# Side-chain changes in a minibinder against Q8WWC4

The target is the protein with UniProt accession Q8WWC4.

Target sequence: STEEKPQQHQKTKMIVLGFSNPINWVRTRIKAFLIWAYFDKEFSITEFSEGAKQAFAHVSKLLSQCKFDLLEELVAKEVLHALKEKVTSLPDNHKNALAANIDEIVFTSTGDISIYYDEKGRKFVNILMCFWYLTSANIPSETLRGASVFQVKLGNQNVETKQLLSASYEFQREFTQGVKPDWTIARIEHSKLLE

Starting binder sequence: TMEWSWKAWEKYKQGDLDKALEIFKELVKKYPDYLEALVLMGLLYLEKGDPRKAIEVLETAISMAPEHVMIYKQLGEMLQELGKHEEAEKYRQKAERLRNE

Computed backbone of the complex, before any changes:
Amino acid sequence: STEEKPQQHQKTKMIVLGFSNPINWVRTRIKAFLIWAYFDKEFSITEFSEGAKQAFAHVSKLLSQCKFDLLEELVAKEVLHALKEKVTSLPDNHKNALAANIDEIVFTSTGDISIYYDEKGRKFVNILMCFWYLTSANIPSETLRGASVFQVKLGNQNVETKQLLSASYEFQREFTQGVKPDWTIARIEHSKLLE
Amino acid sequence: TMEWSWKAWEKYKQGDLDKALEIFKELVKKYPDYLEALVLMGLLYLEKGDPRKAIEVLETAISMAPEHVMIYKQLGEMLQELGKHEEAEKYRQKAERLRNE
């Protein structure tokens, strides 16, 4: 077989993954500013995104360990109920792939922001966050069809294979007067693992 | 003022950036130092693909409220997204100085 060196274009491909869509950035900033101007003067989309990244790492680890009781304050009840059977039925290597180490989250993006009222007049904001992270979990490539596989060189002789996975967490907060200002995770998707 | 911003937001949700901008322009004519309107106008100009106008509007906001931390922060973030990193750092440093005063 031909020996292939770790290629520069794999490093270049990872660098490109950090590029964001300028039009989507502007639309996100408009909605983030409206939240700041009219709902919460302490709101910052930059600070929210960093907190969401921390929450993702924490929640994904608890999910991988099936520690659902610890998730009751963080994840909406109906979402957590639906997740219990799905997560418990995963093979152990798939469960391990759910956990994202904070240092291995290579790209975070803000998706759709929704500002709306429900039928009872309660005010809500939903913010979709998308995360790309590397994992060493041993998942067969045929299970992750189309998943990117990266090789990370450690010194001259150590090559560690990592897989790039993505997840989407939707955060929701009620801004209705008198309601405690907490963010709750209202939707969890782990691409290829939990759909 | 808030009622006017909400009317502009409704036009924006309908995809009518020009009408949203018209509403903010009229609001700023009546209230030249309404900083929220100026920031939103700048962002709308960016969405329309007119970054020169966006910067001009935010610089007008700075001239009217030179101590307002949020405007420097918004301009710095906008310049960073436009690839003007040196100018962006200047405004971020200004915002940090003002926050500590």
């Amino acid at each position: 077989s031909t020996e292939e060196k770790p290629q520069q274009h794999q490093k270049t491909k990872m660098i490109v993954l950090g590029f964001s869509n300028p039009i989507n950035w502007v639309r996100t900033r408009i909605k983030a500013f409206l939240i700041w101007a009219y709902f919460d003067k302490e709101f910052s989309i930059t600070e929210f995104s960093e907190g969401a990244k921390q929450a993702f790492a924490h929640v994904s680890k608890l999910l991988s360990q099936c520690k659902f009781d610890l998730l009751e304050e963080l994840v909406a009840k109906e979402v957590l109920h639906a997740l219990k059977e799905k997560v418990t039925s995963l093979p152990d290597n798939h469960k391990n792939a759910l956990a994202a180490n904070i240092d291995e989250i290579v790209f975070t993006s803000t998706g759709d922001i929704s500002i709306y009222y429900d039928e009872k007049g309660r005010k809500f904001v939903n913010i979709l966050m998308c995360f790309w992270y590397l994992t060493s979990a041993n998942i067969p490539s045929e299970t992750l069809r189309g998943a990117s596989v990266f090789q990370v060189k450690l010194g001259n002789q150590n090559v560690e294979t990592k897989q790039l996975l993505s997840a989407s967490y939707e955060f929701q907060r009620e801004f209705t007067q008198g309601v405690k200002p907490d963010w709750t995770i209202a939707r969890i998707e782990h691409s290829k693992l939990l759909e | 003022t808030m009622e006017w911003s909400w009317k502009a937001w409704e036009k924006y949700k309908q995809g009518d950036l020009d009408k949203a901008l018209e509403i903010f322009k009229e609001l700023v004519k009546k209230y030249p130092d309404y900083l929220e309107a100026l920031v939103l106008m700048g962002l709308l100009y960016l969405e329309k693909g007119d970054p020169r106008k966006a910067i001009e509007v935010l610089e007008t906001a700075i001239s009217m409220a030179p101590e307002h931390v949020m405007i420097y922060k918004q301009l710095g973030e906008m310049l960073q997204e436009l690839g003007k990193h040196e100018e962006a750092e200047k405004y971020r440093q200004k915002a940090e100085r003002l926050r500590n005063e």

All structures here are computed, and every effect on binding is a prediction that no experiment has tested.

## Helix 1 and the loop near target Y38

Problem: Does W9E impair binding of the starting design, our first parent?

Solution: Yes, predicted binding is severely impaired. In binder helix 1, W9 rests against target K31 and L34. With glutamate there, the model cannot place the binder reliably. A short, charged side chain is probably a poor substitute for a broad ring against leucine and the hydrocarbon stem of lysine. W9 stays.

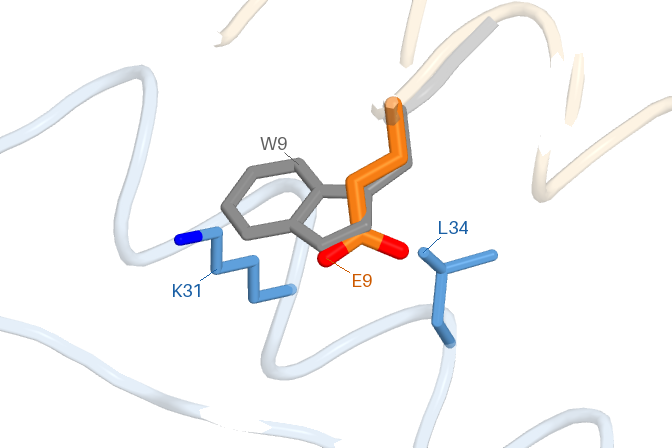
W9E beside target K31 and L34, with the old binder laid onto the new pose, the old side chain gray, the new one orange and target residues blue. Dashes in these pictures mark polar contacts in a single prediction; a bond that most other predictions lack is treated as absent in the text.

Problem: If we make Y34L in the binder, do we lose affinity?

Solution: Yes, predicted affinity falls sharply. Y34 lies in a binder loop and only grazes target Y38, yet the leucine mutant has no dependable bound arrangement. So light a contact does not explain so large a loss. The change is dropped.

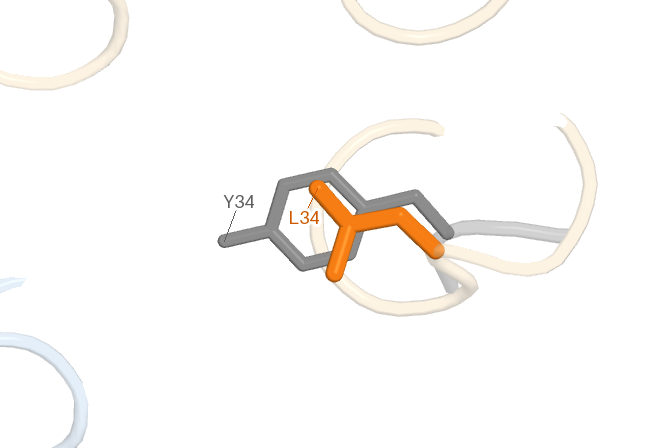
Y34L, with the old binder overlaid on the new pose and no target residue near enough to draw.

Problem: What happens to binding in the Y34H mutant?

Solution: It is predicted to rise slightly. Histidine brushes target Y38 much as tyrosine does, while elsewhere binder W6 gains contact with target Y117, and binder E77 with target W25. A flat ring with a polar edge may suit this loop better than leucine does. Y34H is carried into the new parent.

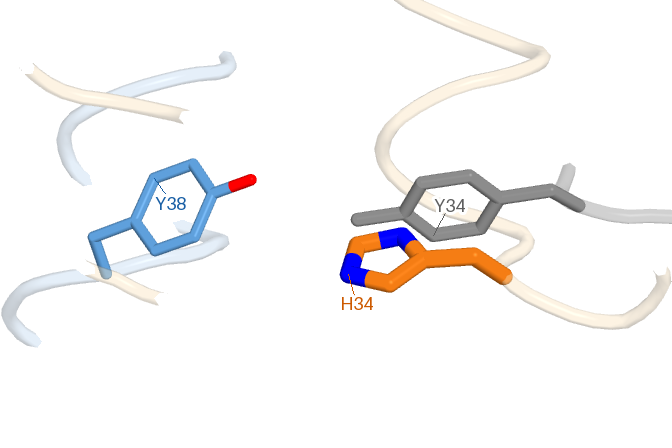
Y34H beside target Y38.

## Helices 5 and 1 along the target's helical surface

Problem: Would the M78V mutant be preferred over the parent for engaging the target?

Solution: No, the parent is expected to bind far better. M78, in binder helix 5, makes only glancing contact with target W25, but valine leaves the binder's placement uncertain. The contact alone does not account for this. Valine branches at its beta carbon and may unsettle the helix or its packing. M78 stays.

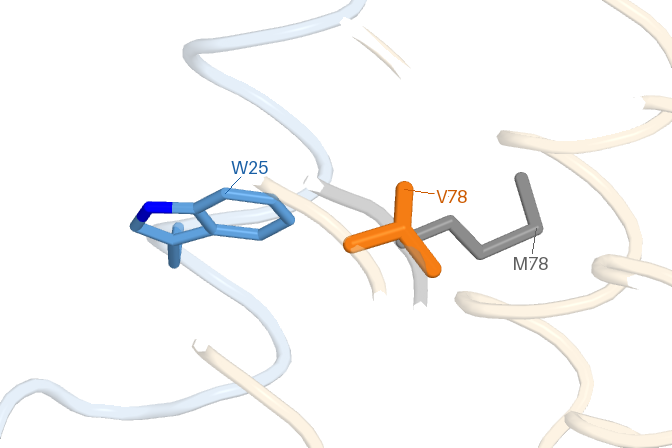
M78V beside target W25.

Problem: Does W9N impair binding to the target?

Solution: Yes, modelled binding is greatly impaired. In this parent, binder W9 lies against target K31, L34 and I115, whereas the asparagine mutant has no convincing fit. Like glutamate, asparagine is polar and much smaller than tryptophan, which suggests that lost nonpolar surface matters even without an added charge. The parent keeps W9.

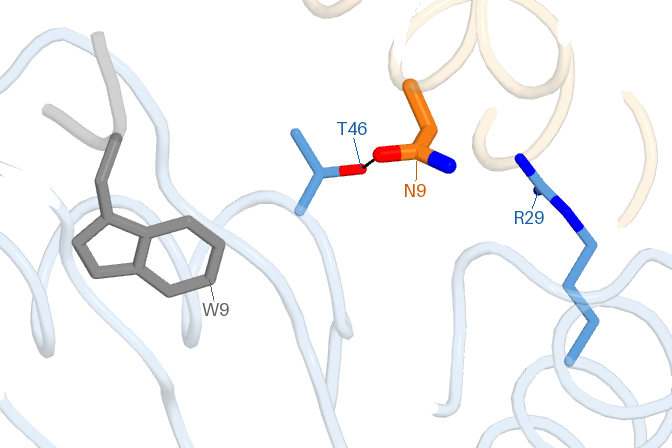
W9N with target R29 and T46, the old binder overlaid on the new pose.

Problem: If we make E81T, do we lose affinity?

Solution: Yes, computed affinity falls steeply. E81 in binder helix 5 leans on target W25, and with threonine no trustworthy complex emerges. Glutamate's methylene groups can lie against an aromatic ring, while threonine has less reach and is less favorable in a helix. Either difference could contribute. E81 is retained.

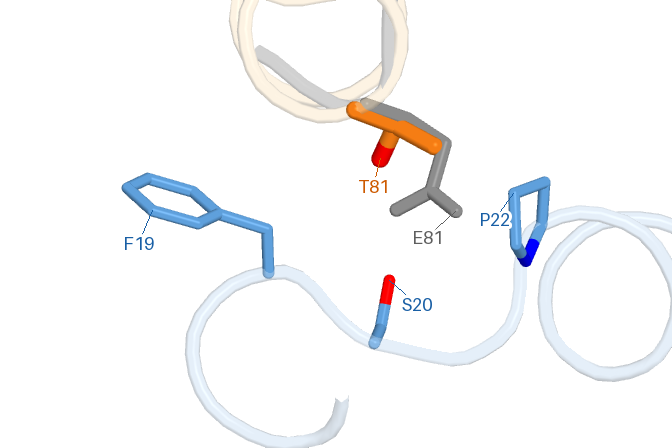
E81T with target F19, S20 and P22, the old binder overlaid on the new pose.

Problem: What happens to binding in the W9Y mutant?

Solution: It is predicted to go up. Binder W9 touches target K31, L34 and I115, and Y9 keeps only L34 in this model, so the contacts do not explain the gain. Together with W9E and W9N, the result suggests that the site favors an aromatic ring and that the smaller tyrosine fits more comfortably. W9Y joins Y34H in the parent.

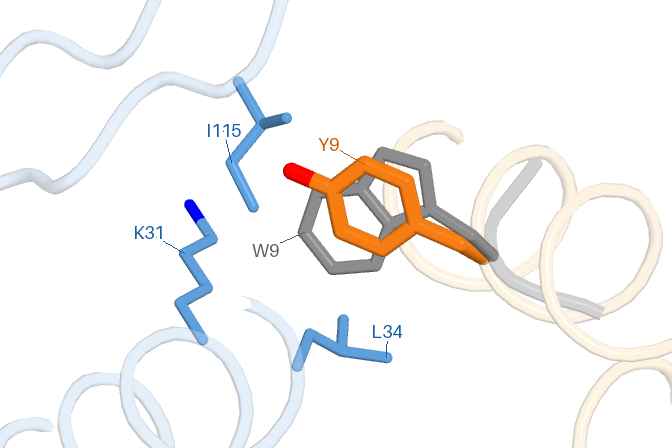
W9Y beside target K31, L34 and I115.

## Around target Y38

Problem: Would the H34V mutant be preferred over the parent?

Solution: No, the parent binds better in the prediction. Binder H34 lightly touches target Y38, while valine makes no consistent contact with the target. New contacts from binder E36 to target A37 and binder H68 to target W36 do not compensate. Both valine and leucine fare worse than the rings they replace, so this loop position seems to prefer a polar aromatic residue. H34 stays.

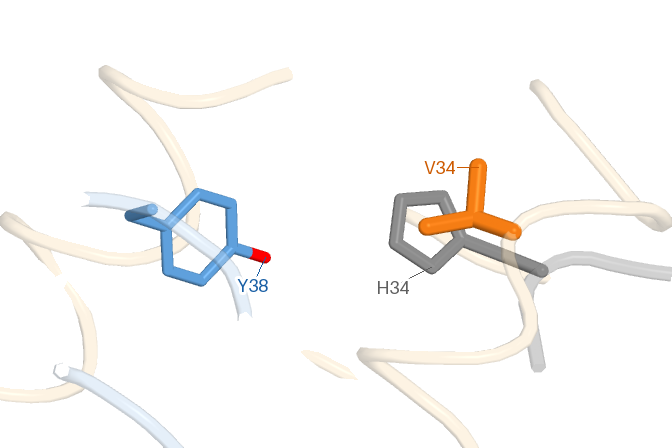
H34V beside target Y38.

Problem: Does M2L impair binding to the target?

Solution: No, predicted binding is left about the same. At the start of binder helix 1, methionine and leucine both sit against target Y38 and appear to offer similar nonpolar surfaces. Binder E36 picks up target A37 without an evident benefit. The parent keeps M2.

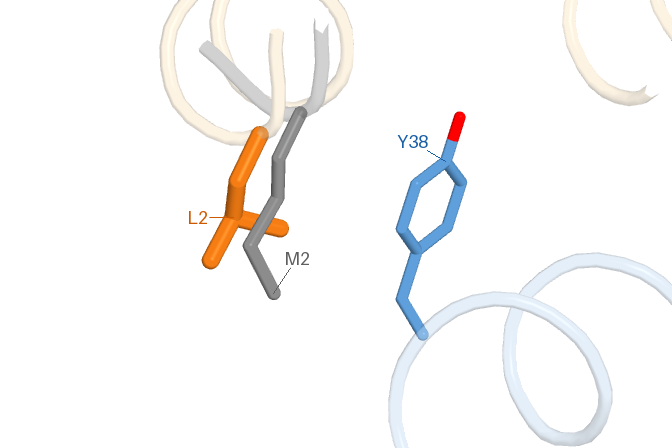
M2L beside target Y38.

## Helix 3 and the tip of helix 1

Problem: If we make L43M, do we lose affinity?

Solution: No, modelled affinity is roughly kept. L43 in binder helix 3 meets target R29 and I30. Methionine preserves these contacts and also reaches target F33. Either hydrophobic side chain seems to fill the space adequately, and the extra contact brings no clear advantage. L43 stays.

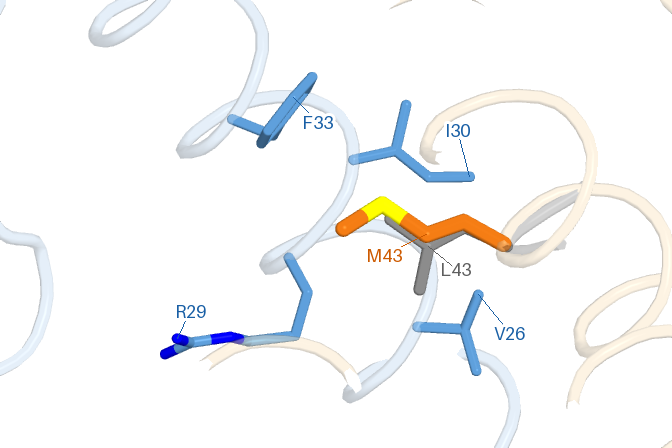
L43M among target V26, R29, I30 and F33.

Problem: What happens to binding in the M2F mutant?

Solution: It is expected to strengthen. Where binder M2 touches target Y38, phenylalanine also reaches target F39 and Y117. Binder E36 gains target A37 too, but that also occurs with M2L to no benefit. The likelier explanation is therefore a broad ring fitting into the target's aromatic cluster. M2F is carried forward with W9Y and Y34H.

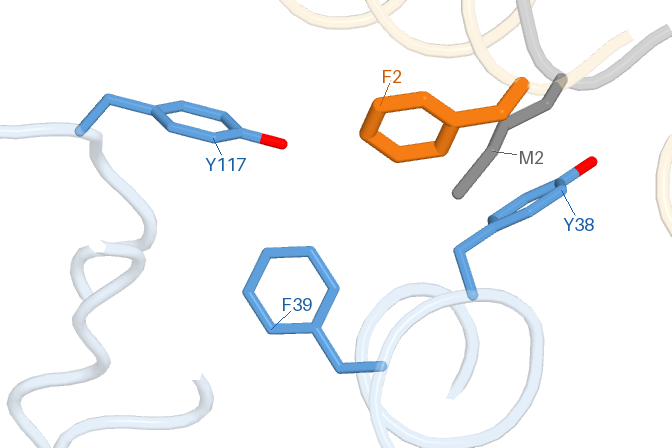
M2F among target Y38, F39 and Y117.

Problem: Would the L40I mutant engage the target better than the parent?

Solution: No, the parent is predicted to bind far better. In binder helix 3, both leucine and isoleucine contact target F33 and L34. Elsewhere, binder F2 loses target F39, and binder Y9 loses target I115, which it reaches in the current parent. A new hydrogen bond from binder H34 to target Y38 does not offset this. Moving the side-chain branch closer to the backbone may shift how helix 1 meets the target. L40 is retained.

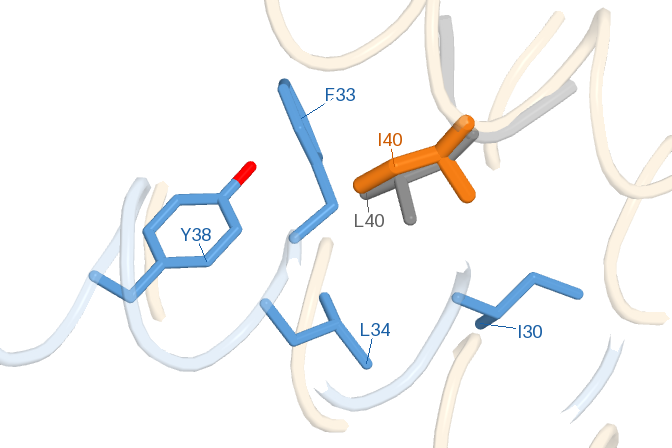
L40I among target I30, F33, L34 and Y38.

Problem: Does L46V impair binding to the target?

Solution: Yes, computed binding is weaker. This position in binder helix 3 touches target V26 with either side chain. Binder W6 gains target Y116 and binder L43 gains target V26, but binder F2 loses target Y117 and binder Q74 loses target F33. The shorter valine may make the binder settle differently, at a cost to distant contacts. L46 stays.

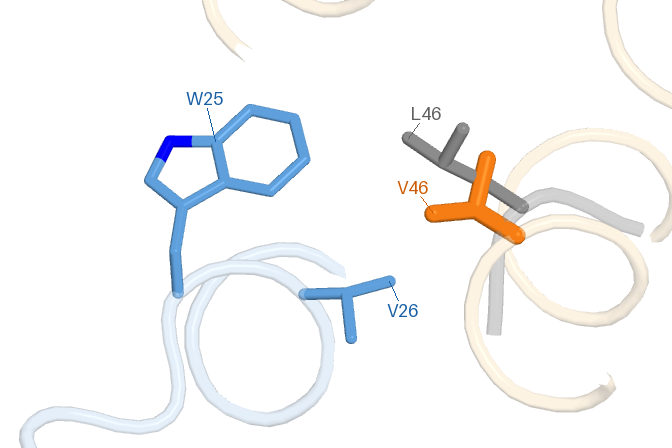
L46V beside target W25 and V26.

Problem: If we make F2W, do we lose affinity?

Solution: No, we are predicted to gain it. Binder W2 still lies against target Y38 and F39, and it forms a hydrogen bond to target Y117, which phenylalanine only presses against. Binder H34 also gains a hydrogen bond to target Y38. Tryptophan plausibly suits this tyrosine-rich patch because it combines a large aromatic face with an NH donor. F2W is kept.

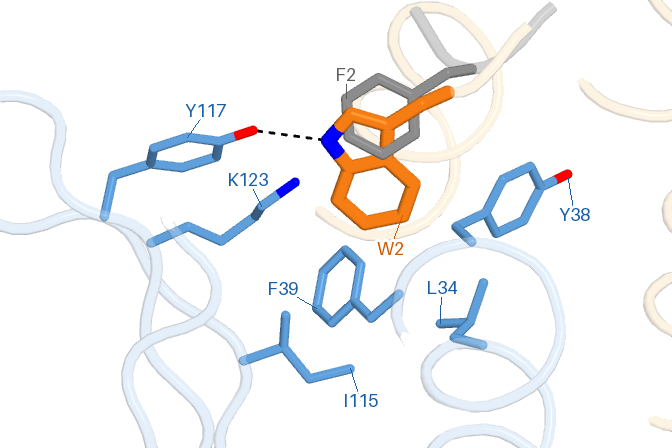
F2W among target L34, Y38, F39, I115, Y117 and K123.

## The whole interface

The best design carries M2W, W9Y and Y34H, and is predicted to bind far better than the start, with a confidently modelled interface.

Final binder sequence: TWEWSWKAYEKYKQGDLDKALEIFKELVKKYPDHLEALVLMGLLYLEKGDPRKAIEVLETAISMAPEHVMIYKQLGEMLQELGKHEEAEKYRQKAERLRNE

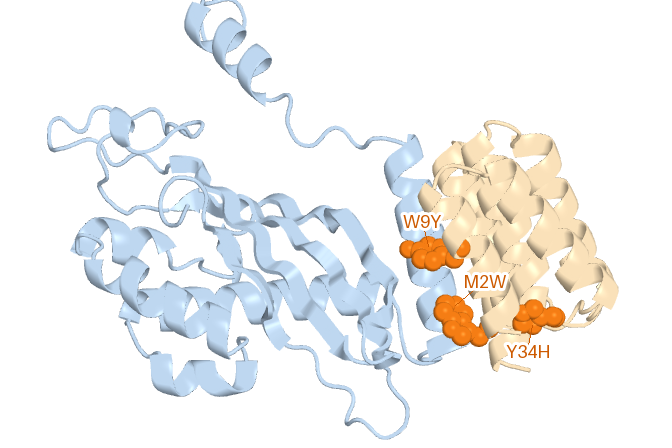
The final complex, with the target pale blue, the binder pale orange and the changed side chains W2, Y9 and H34 as orange spheres.

The predictions favor an aromatic face on binder helix 1. At position 2, against target Y38, F39 and Y117, tryptophan ranks above phenylalanine, with methionine and leucine behind. At position 9, against target K31, L34 and I115, tyrosine ranks above tryptophan. In the binder loop, position 34 does best with a polar ring beside target Y38, histidine slightly ahead of tyrosine.

Binder helix 3 covers the hydrophobic strip of target V26, I30, F33 and L34. Leucine is favored at binder positions 40 and 46, while 43 accepts leucine or methionine. In helix 5, the longer M78 and E81 are preferred near target W25. Binder E36, E47 and E77 form modelled salt bridges with target K41, R27 and R29, respectively, though no mutant tests their value.

The predictions argue against glutamate or asparagine at binder position 9, aliphatic side chains at 34, and the beta-branched replacements tried at 40, 46, 78 and 81, even where the immediate contacts survive.